The target is UPF0235 protein VV2877.

Target sequence: MNPAVWLDGEDVVLRLYIQPKASRDKILGLHGDELKIAITAPPVDGKANGHLTKLLGKWFKVAKSLVTIEKGELGRHKQVRVHTPQQIPDEVKAIL

Starting nanobody, numbered sequentially along the chain: QVQLQESGGGLVQPGGSLRLSCAASGLTSSLYSMGWFRQAPGKEREFVAMIQIVLDLTDYADSVKGRFTISRDNGKNTVYLQMDSLKPEDTAVYYCAARLAPRGGVRPTEKDYSWGQGTQVTVSS

Structure prediction before any mutation:
């Protein structure tokens, strides 16, 4: 059973629940087997996904081209891979 | 060109221990990760353990968790693999692998590893 966040070789893989239209972008914490993330983008999948990949790139200090939505491109439950991160947010590191 | 030198292999009885070392030299930039793979005769090379030097995180293959420990010497670009409770199925050539810090957002591949020459580990009665 995969946890909410795990290492896969040099990559970090995240199981996310996305809360759109929030007042700020923020990691809200572990909820079951998912990491809940608030994002300011509207709940339009193309805009939400673009915002999410840019945001994760910023937080993990990689170009957004190194952030891949592997599952859940449509909807709020997503699996996202961050290739070779240069930084891991404290909230993510705490649950690795 | 990155050079990787393994040492510490040998013959050991089941239940025994060995400690492998891998020293990196010829570095032109910072290391991102170092680790160990192994290849038994007739099998494909398989992941054993890795340390992400930048993040100071470790990962292990399920088959070695709790028995093997990877560590590093910050001052010497050297990693170690402490192998305890060895089993005959751990018999393989163990290869050190290393990757330099990635550049320019290019997705790294397995072809980007530098590899050592390998060191034989044999676990037999």
């Amino acid at each position: 059973m995969n946890p909410a966040v795990w290492l896969d070789g040099e990559d970090v893989v995240l199981r996310l629940y996305i809360q759109p239209k929030a007042s700020r972008d923020k990691i809200l914490g572990l909820h079951g087997d998912e990491l809940k993330i608030a994002i300011t983008a509207p709940p339009v999948d193309g805009k939400a996904n673009g915002h999410l990949t840019k945001l994760l790139g910023k937080w993990f200090k990689v170009a957004k081209s190194l952030v891949t939505i592997e599952k859940g491109e449509l909807g709020r439950h997503k699996q996202v891979r961050v290739h070779t991160p240069q930084q891991i947010p404290d909230e993510v590191k705490a649950i690795l | 060109q990155v050079q990787l030198q393994e040492s510490g292999g040998g013959l050991v009885q089941p239940g025994g221990s060995l400690r492998l070392s891998c020293a990196a030299s010829g570095l032109t930039s910072s290391l991102y990760s170092m680790g160990w793979f192994r290849q038994a005769p007739g099998k494909e090379r398989e992941f054993v353990a890795m340390i992400q030097i930048v993040l100071d995180l470790t990962d292990y293959a399920d088959s070695v968790k709790g028995r093997f420990t990877i560590s590093r010497d910050n001052g010497k670009n050297t990693v170690y693999l402490q192998m305890d409770s060895l089993k005959p199925e751990d018999t393989a050539v163990y290869y050190c692998a290393a990757r330099l810090a990635p550049r320019g957002g290019v997705r790294p591949t397995e072809k980007d590893y530098s590899w050592g020459q390998g060191t034989q580990v044999t676990v037999s009665s």

All structures and binding changes described here are computer predictions, not laboratory measurements.

## Design 1: L57S

L57, in the binder's CDR2, rests against target L7. Replacing it with serine gives a predicted loss, and the binder can no longer be placed with confidence. A small polar side chain probably cannot cover this hydrophobic surface as leucine does.

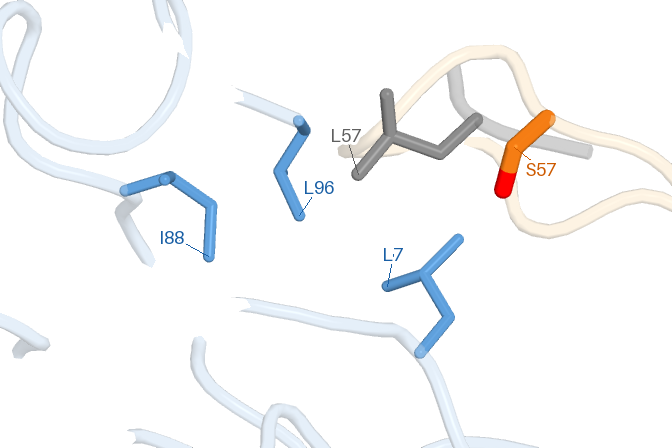
L57S beside target L7, I88 and L96, with the old side chain in gray, the new one in orange and target residues in blue. Here and below, any dashes link polar atoms that lie close in one sampled model; the text goes by what most predictions agree on, which may be fewer bonds.

## Design 2: T58F+Y113P

Binder T58 in CDR2 only grazes target L7, while Y113 in CDR3 lies against target E10. The pair brings a predicted loss, with no reliable pose. Added bulk at 58 or proline's backbone constraint at 113 could be responsible; this design cannot separate them.

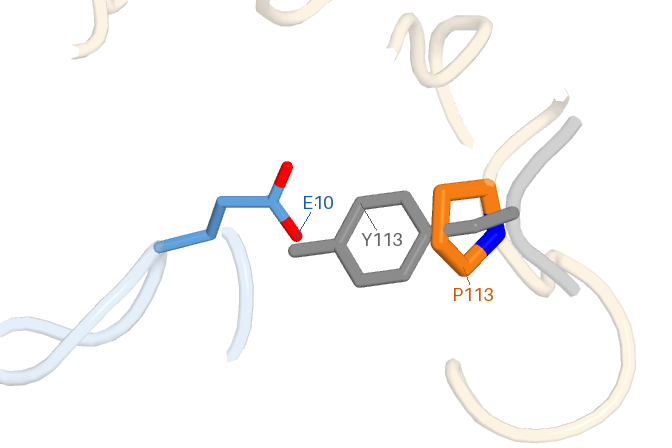
Y113P and target E10.

## Design 3: A101I

A101, in the binder's CDR3, has no consistent contact with the target. Isoleucine here produces a predicted gain, and this design becomes the parent sequence.

I101 itself only brushes target Q86. However, binder V54 and L55 now also meet Q86, and L55 forms a backbone hydrogen bond with target K93. The benefit may be indirect, with the larger side chain helping CDR2 settle onto the target.

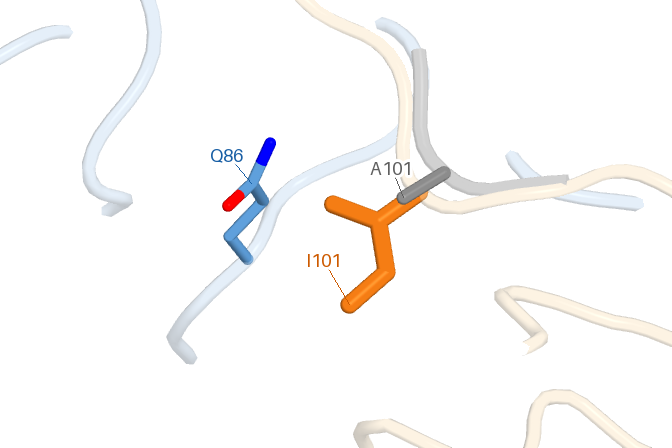
A101I and target Q86.

## Design 4: R99M

Binder R99 in CDR3 lies against target E10 and forms a salt bridge with it. With methionine, the predicted loss is large and the binding pose is uncertain. Methionine is also long and flexible but is uncharged, which suggests that E10 needs a positive partner.

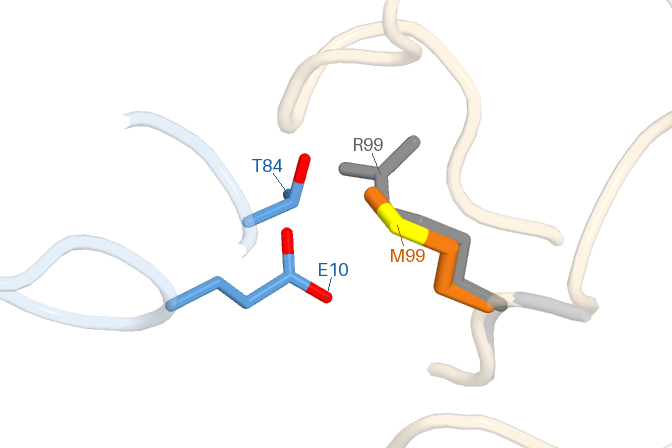
R99M laid onto the parent's pose, with target E10 and T84.

## Design 5: Y32H+P108K

Binder Y32 in CDR1 contacts target E10, T84 and P85, and hydrogen bonds to the backbone of the latter two. P108 in CDR3 also touches T84. A large predicted loss follows, and no dependable complex emerges. Histidine has less reach than tyrosine, and lysine lacks proline's rigidity, so either could disturb the fit around T84.

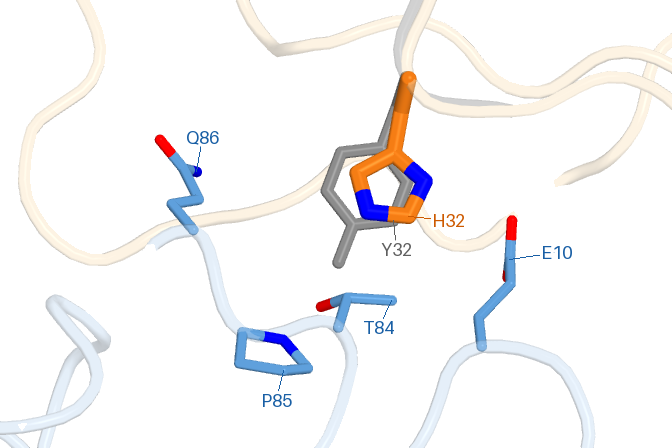
Y32H laid onto the parent's pose, with target E10, T84, P85 and Q86.

## Design 6: S33G

The binder's S33, in CDR1, hydrogen bonds to target E10. Glycine causes a large predicted loss and leaves the binder's position unresolved. Removing the hydroxyl likely deprives the carboxylate of a partner, although glycine may also loosen the loop.

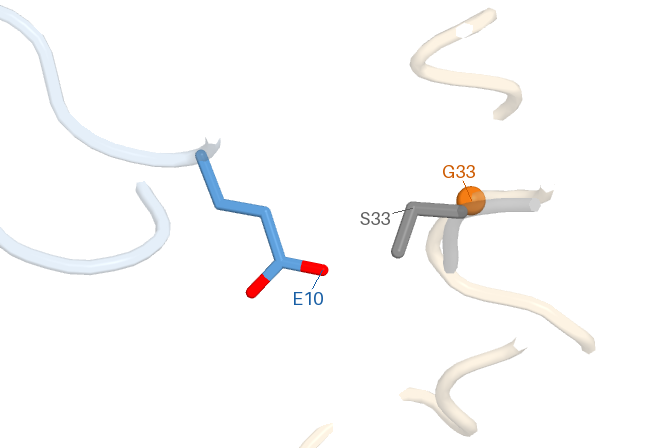
S33G and target E10.

## Design 7: S33P

The same serine, with its hydrogen bond to target E10, now becomes proline. This too is a large predicted loss without a trustworthy pose. Since a flexible residue and a rigid one fare alike, the simplest explanation is the missing hydroxyl.

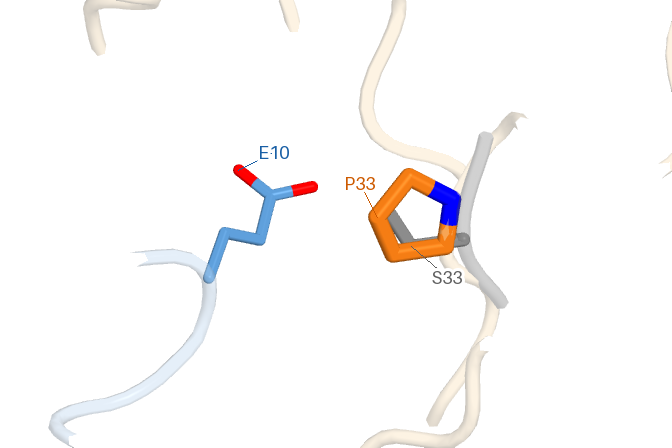
S33P laid onto the parent's pose, with target E10.

## Design 8: T109G

Binder T109 in CDR3 makes no lasting contact with the target. Changing it to glycine yields a predicted loss, with no well-defined placement. Contacts do not explain this; perhaps glycine relaxes the loop that presents the neighboring R107 and P108.

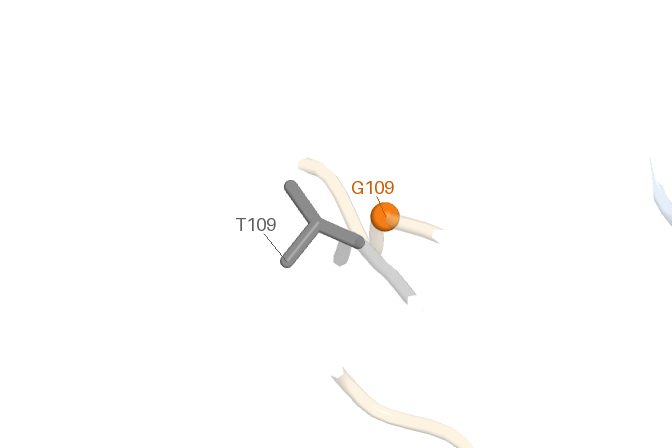
T109G, with no target residue close enough to be drawn.

## Design 9: Q52F+L55V

Both replacements are in the binder's CDR2. Q52 lightly touches target P85, while L55 contacts target P85, Q86, Q87 and I88 and has a backbone hydrogen bond with K93. Together they give a predicted gain, and both enter the parent sequence.

F52 lies against target G9 and E10. V55 gives up P85 but keeps the other interactions. Nonpolar packing beside E10 may help, as may a more compact residue at 55, but neither can take sole credit.

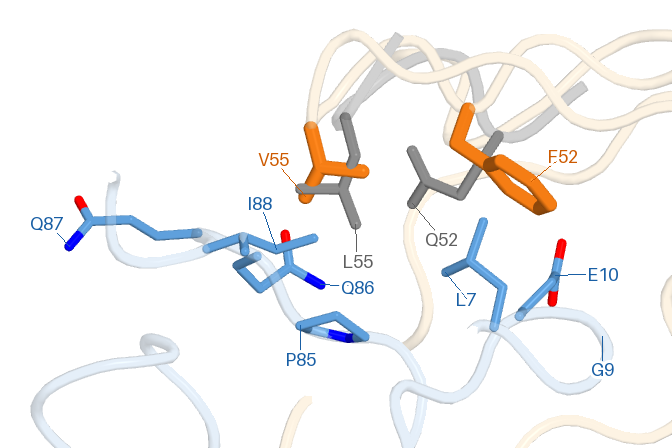
Q52F+L55V with target L7, G9, E10, P85, Q86, Q87 and I88.

## Design 10: R99K

Binder R99, the salt-bridge partner of target E10, becomes lysine. Predicted binding is essentially unchanged, and the parent keeps arginine.

K99 preserves both the packing and the salt bridge, and binder V55 picks up contact with target P85. Set beside R99M, this suggests that positive charge matters more than arginine's particular shape.

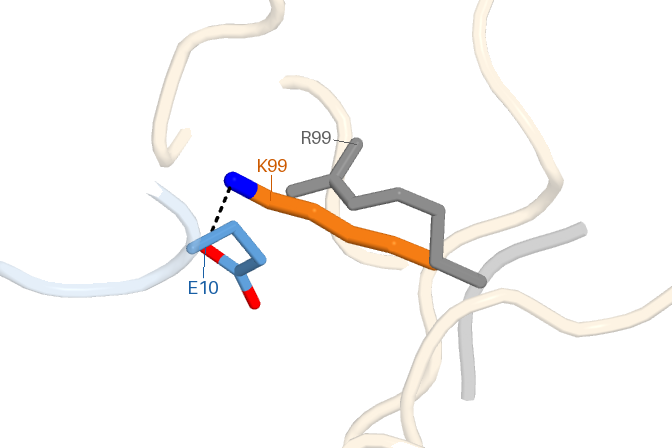
R99K and target E10.

## Design 11: Y32E

Binder Y32 sits against target E10, T84 and P85 and hydrogen bonds to the P85 backbone. Glutamate leads to a large predicted loss, and the complex cannot be modelled reliably. The likely costs are removal of the ring and its hydroxyl, and a new negative charge near E10.

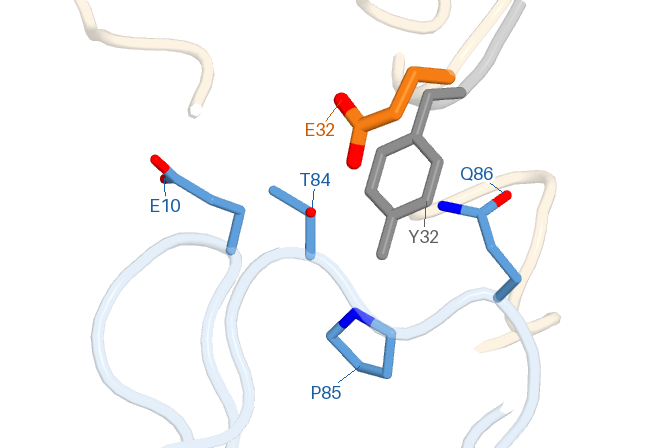
Y32E with target E10, T84, P85 and Q86.

## Design 12: Y32S+F52L

Binder Y32 spans target E10, T84 and P85, while F52 covers target G9 and E10. Shrinking both results in a predicted loss.

S32 retains only a glancing contact with E10, and L52 keeps E10 but leaves G9. Serine has a hydroxyl, yet appears too short to reach the P85 backbone. This design alone cannot apportion the loss.

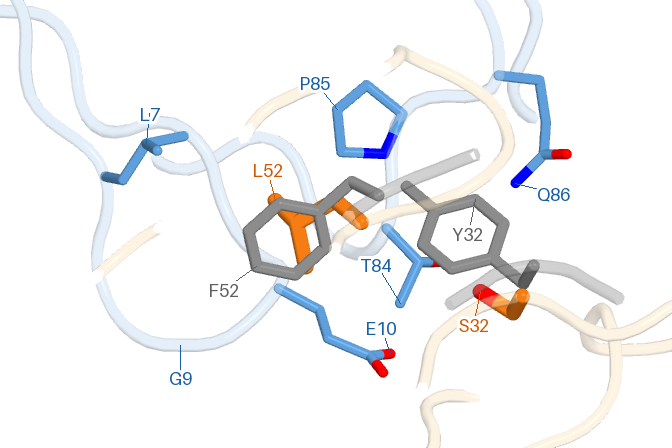
Y32S+F52L with target L7, G9, E10, T84, P85 and Q86.

## Design 13: F52L

Binder F52, which contacts target G9 and E10, now becomes leucine with Y32 left in place. The result is a large predicted gain, and L52 joins the parent sequence.

Leucine touches only E10, so extra contact at this position is not the explanation. It may fit beside the glutamate more comfortably than a rigid ring. Because design 12 differs from this one only by Y32S, its loss can now be traced to that replacement.

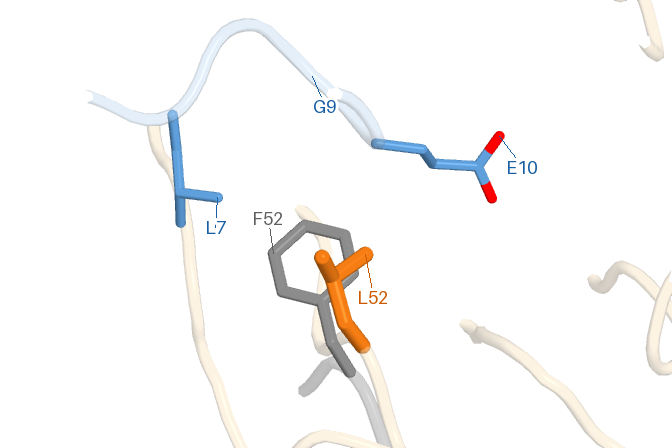
F52L with target L7, G9 and E10.

## Design 14: L57V+P108S

In the current parent, binder L57 contacts target L7, I88, K93 and L96, and P108 rests on target T84. These replacements amount to a predicted loss.

V57 no longer reaches L96, S108 just skims T84, and binder G105 loses its backbone hydrogen bond with target S65. Thinner hydrophobic packing and a looser CDR3 are both plausible causes.

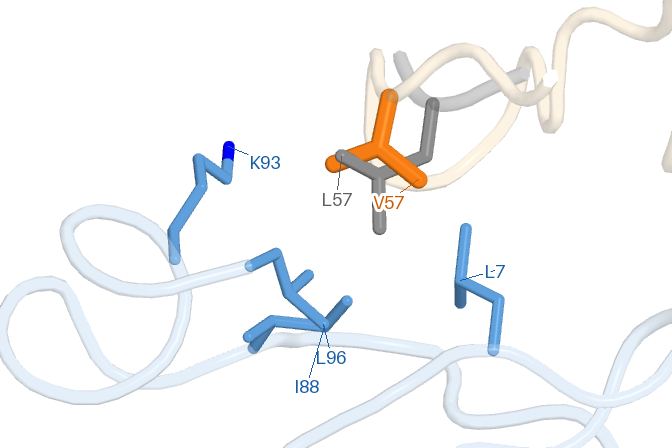
L57V with target L7, I88, K93 and L96.

## Design 15: M50H+Y113N

Binder M50 in CDR2 has no regular target contact, whereas Y113 touches target E10 and hydrogen bonds to it. The combination shows a predicted loss.

H50 meets target G9 and hydrogen bonds to its backbone, while N113 makes no stable contact. A new hydrogen bond thus does not guarantee a gain. Histidine may be costly to bury, or asparagine may suit CDR3 poorly.

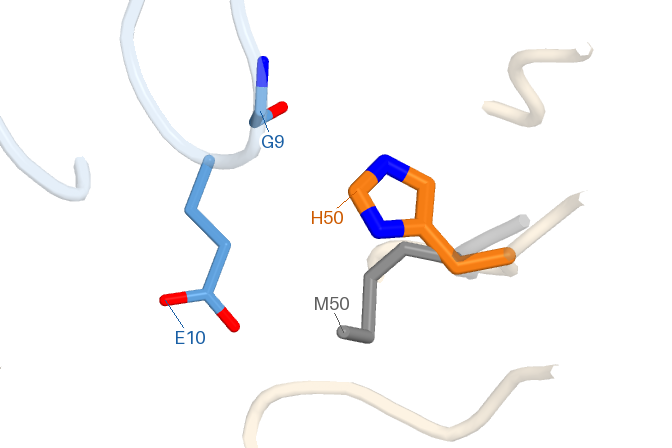
M50H with target G9 and E10.

## Design 16: R107E

Binder R107 in CDR3 lies alongside target H83 and hydrogen bonds to it. Reversing its charge incurs a large predicted loss.

E107 keeps both interactions with H83 and adds contact with target L66. Elsewhere, binder V55 parts from target Q86, and binder G105 loses its bond with target S65. Repulsion from the nearby target D11 could be shifting the binder, even though the local contacts look intact.

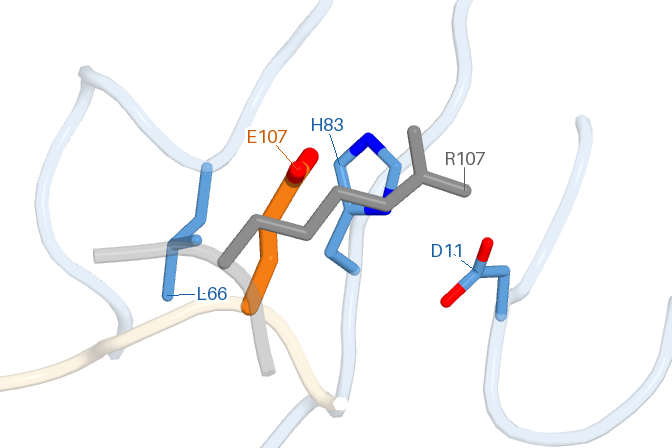
R107E with target D11, L66 and H83.

## Design 17: L52Y+L57M

Binder L52 sits beside target E10, and L57 covers target L7, I88, K93 and L96. Exchanging both leucines carries a large predicted loss.

Y52 contacts G9 and E10 and hydrogen bonds to the G9 backbone, but binder Y113 loses its packing against E10. M57 keeps K93 and L96 while giving up L7 and I88. Crowding by a ring at 52 would fit the preference for leucine over phenylalanine, though poorer coverage at 57 may matter as much.

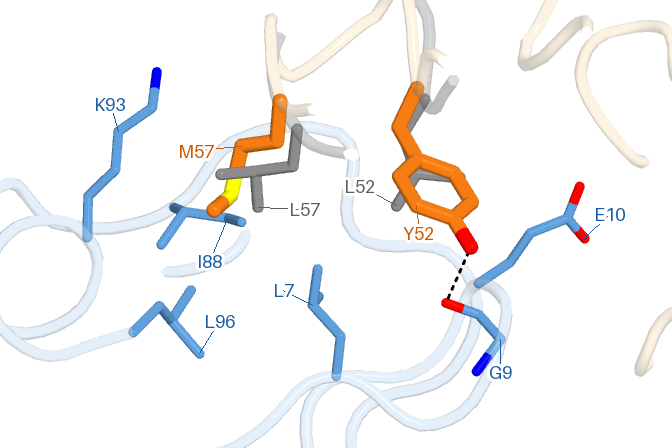
L52Y+L57M with target L7, G9, E10, I88, K93 and L96.

## Design 18: Y113V

Binder Y113 contacts target E10 and hydrogen bonds to it. Valine leaves predicted binding about level, so the parent stays as it is.

V113 has no persistent target contact, making the tyrosine's interactions appear dispensable. The losses in designs 2 and 15 therefore more likely reflect the accompanying replacements, or particular drawbacks of proline and asparagine.

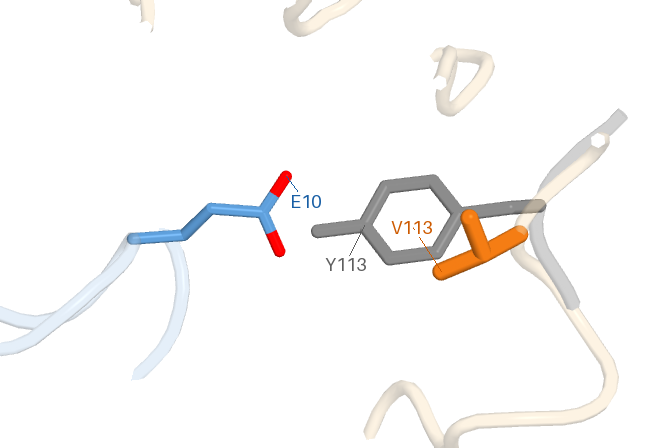
Y113V and target E10.

## What the target wants

The best sequence is design 13, which carries Q52L+L55V+A101I relative to the start. It shows a large predicted gain overall, with a confidently modelled interface.

Final sequence: QVQLQESGGGLVQPGGSLRLSCAASGLTSSLYSMGWFRQAPGKEREFVAMILIVVDLTDYADSVKGRFTISRDNGKNTVYLQMDSLKPEDTAVYYCAARLIPRGGVRPTEKDYSWGQGTQVTVSS

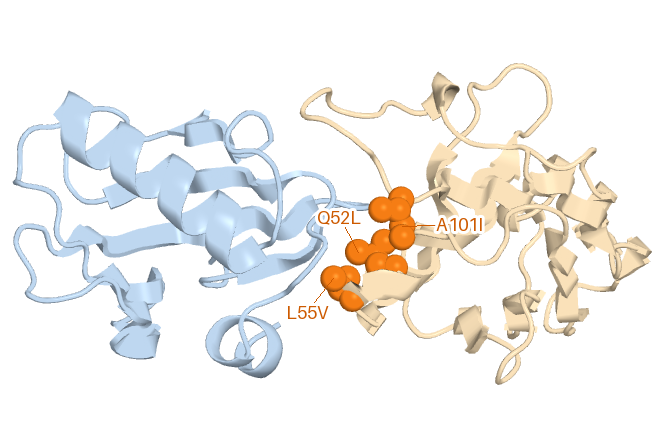
The final complex, with the target in pale blue, the binder in pale orange and side chains that differ from the start as orange spheres.

The predictions favor a binder that surrounds target E10 with a positive charge at 99, either arginine or lysine, a serine hydroxyl at 33, and leucine in preference to an aromatic ring at 52. Binder Y113 also meets E10 but can give way to valine.

Along target T84 to I88, they favor tyrosine at binder position 32, whose ring provides packing and whose hydroxyl can reach the P85 backbone. Isoleucine at 101 appears to support this region indirectly. Binder V54, V55, P102 and P108 add contacts here, although their individual contributions are not isolated.

At the edges, the preferred choices are leucine at 57, covering target L7, I88, K93 and L96, and arginine at 107, beside target H83. The predictions argue against acidic residues at 32 or 107, a neutral residue at 99, removal of the hydroxyl at 33, small polar residues at 32 or 57, and glycine at 109, even though that position lies outside the contact surface.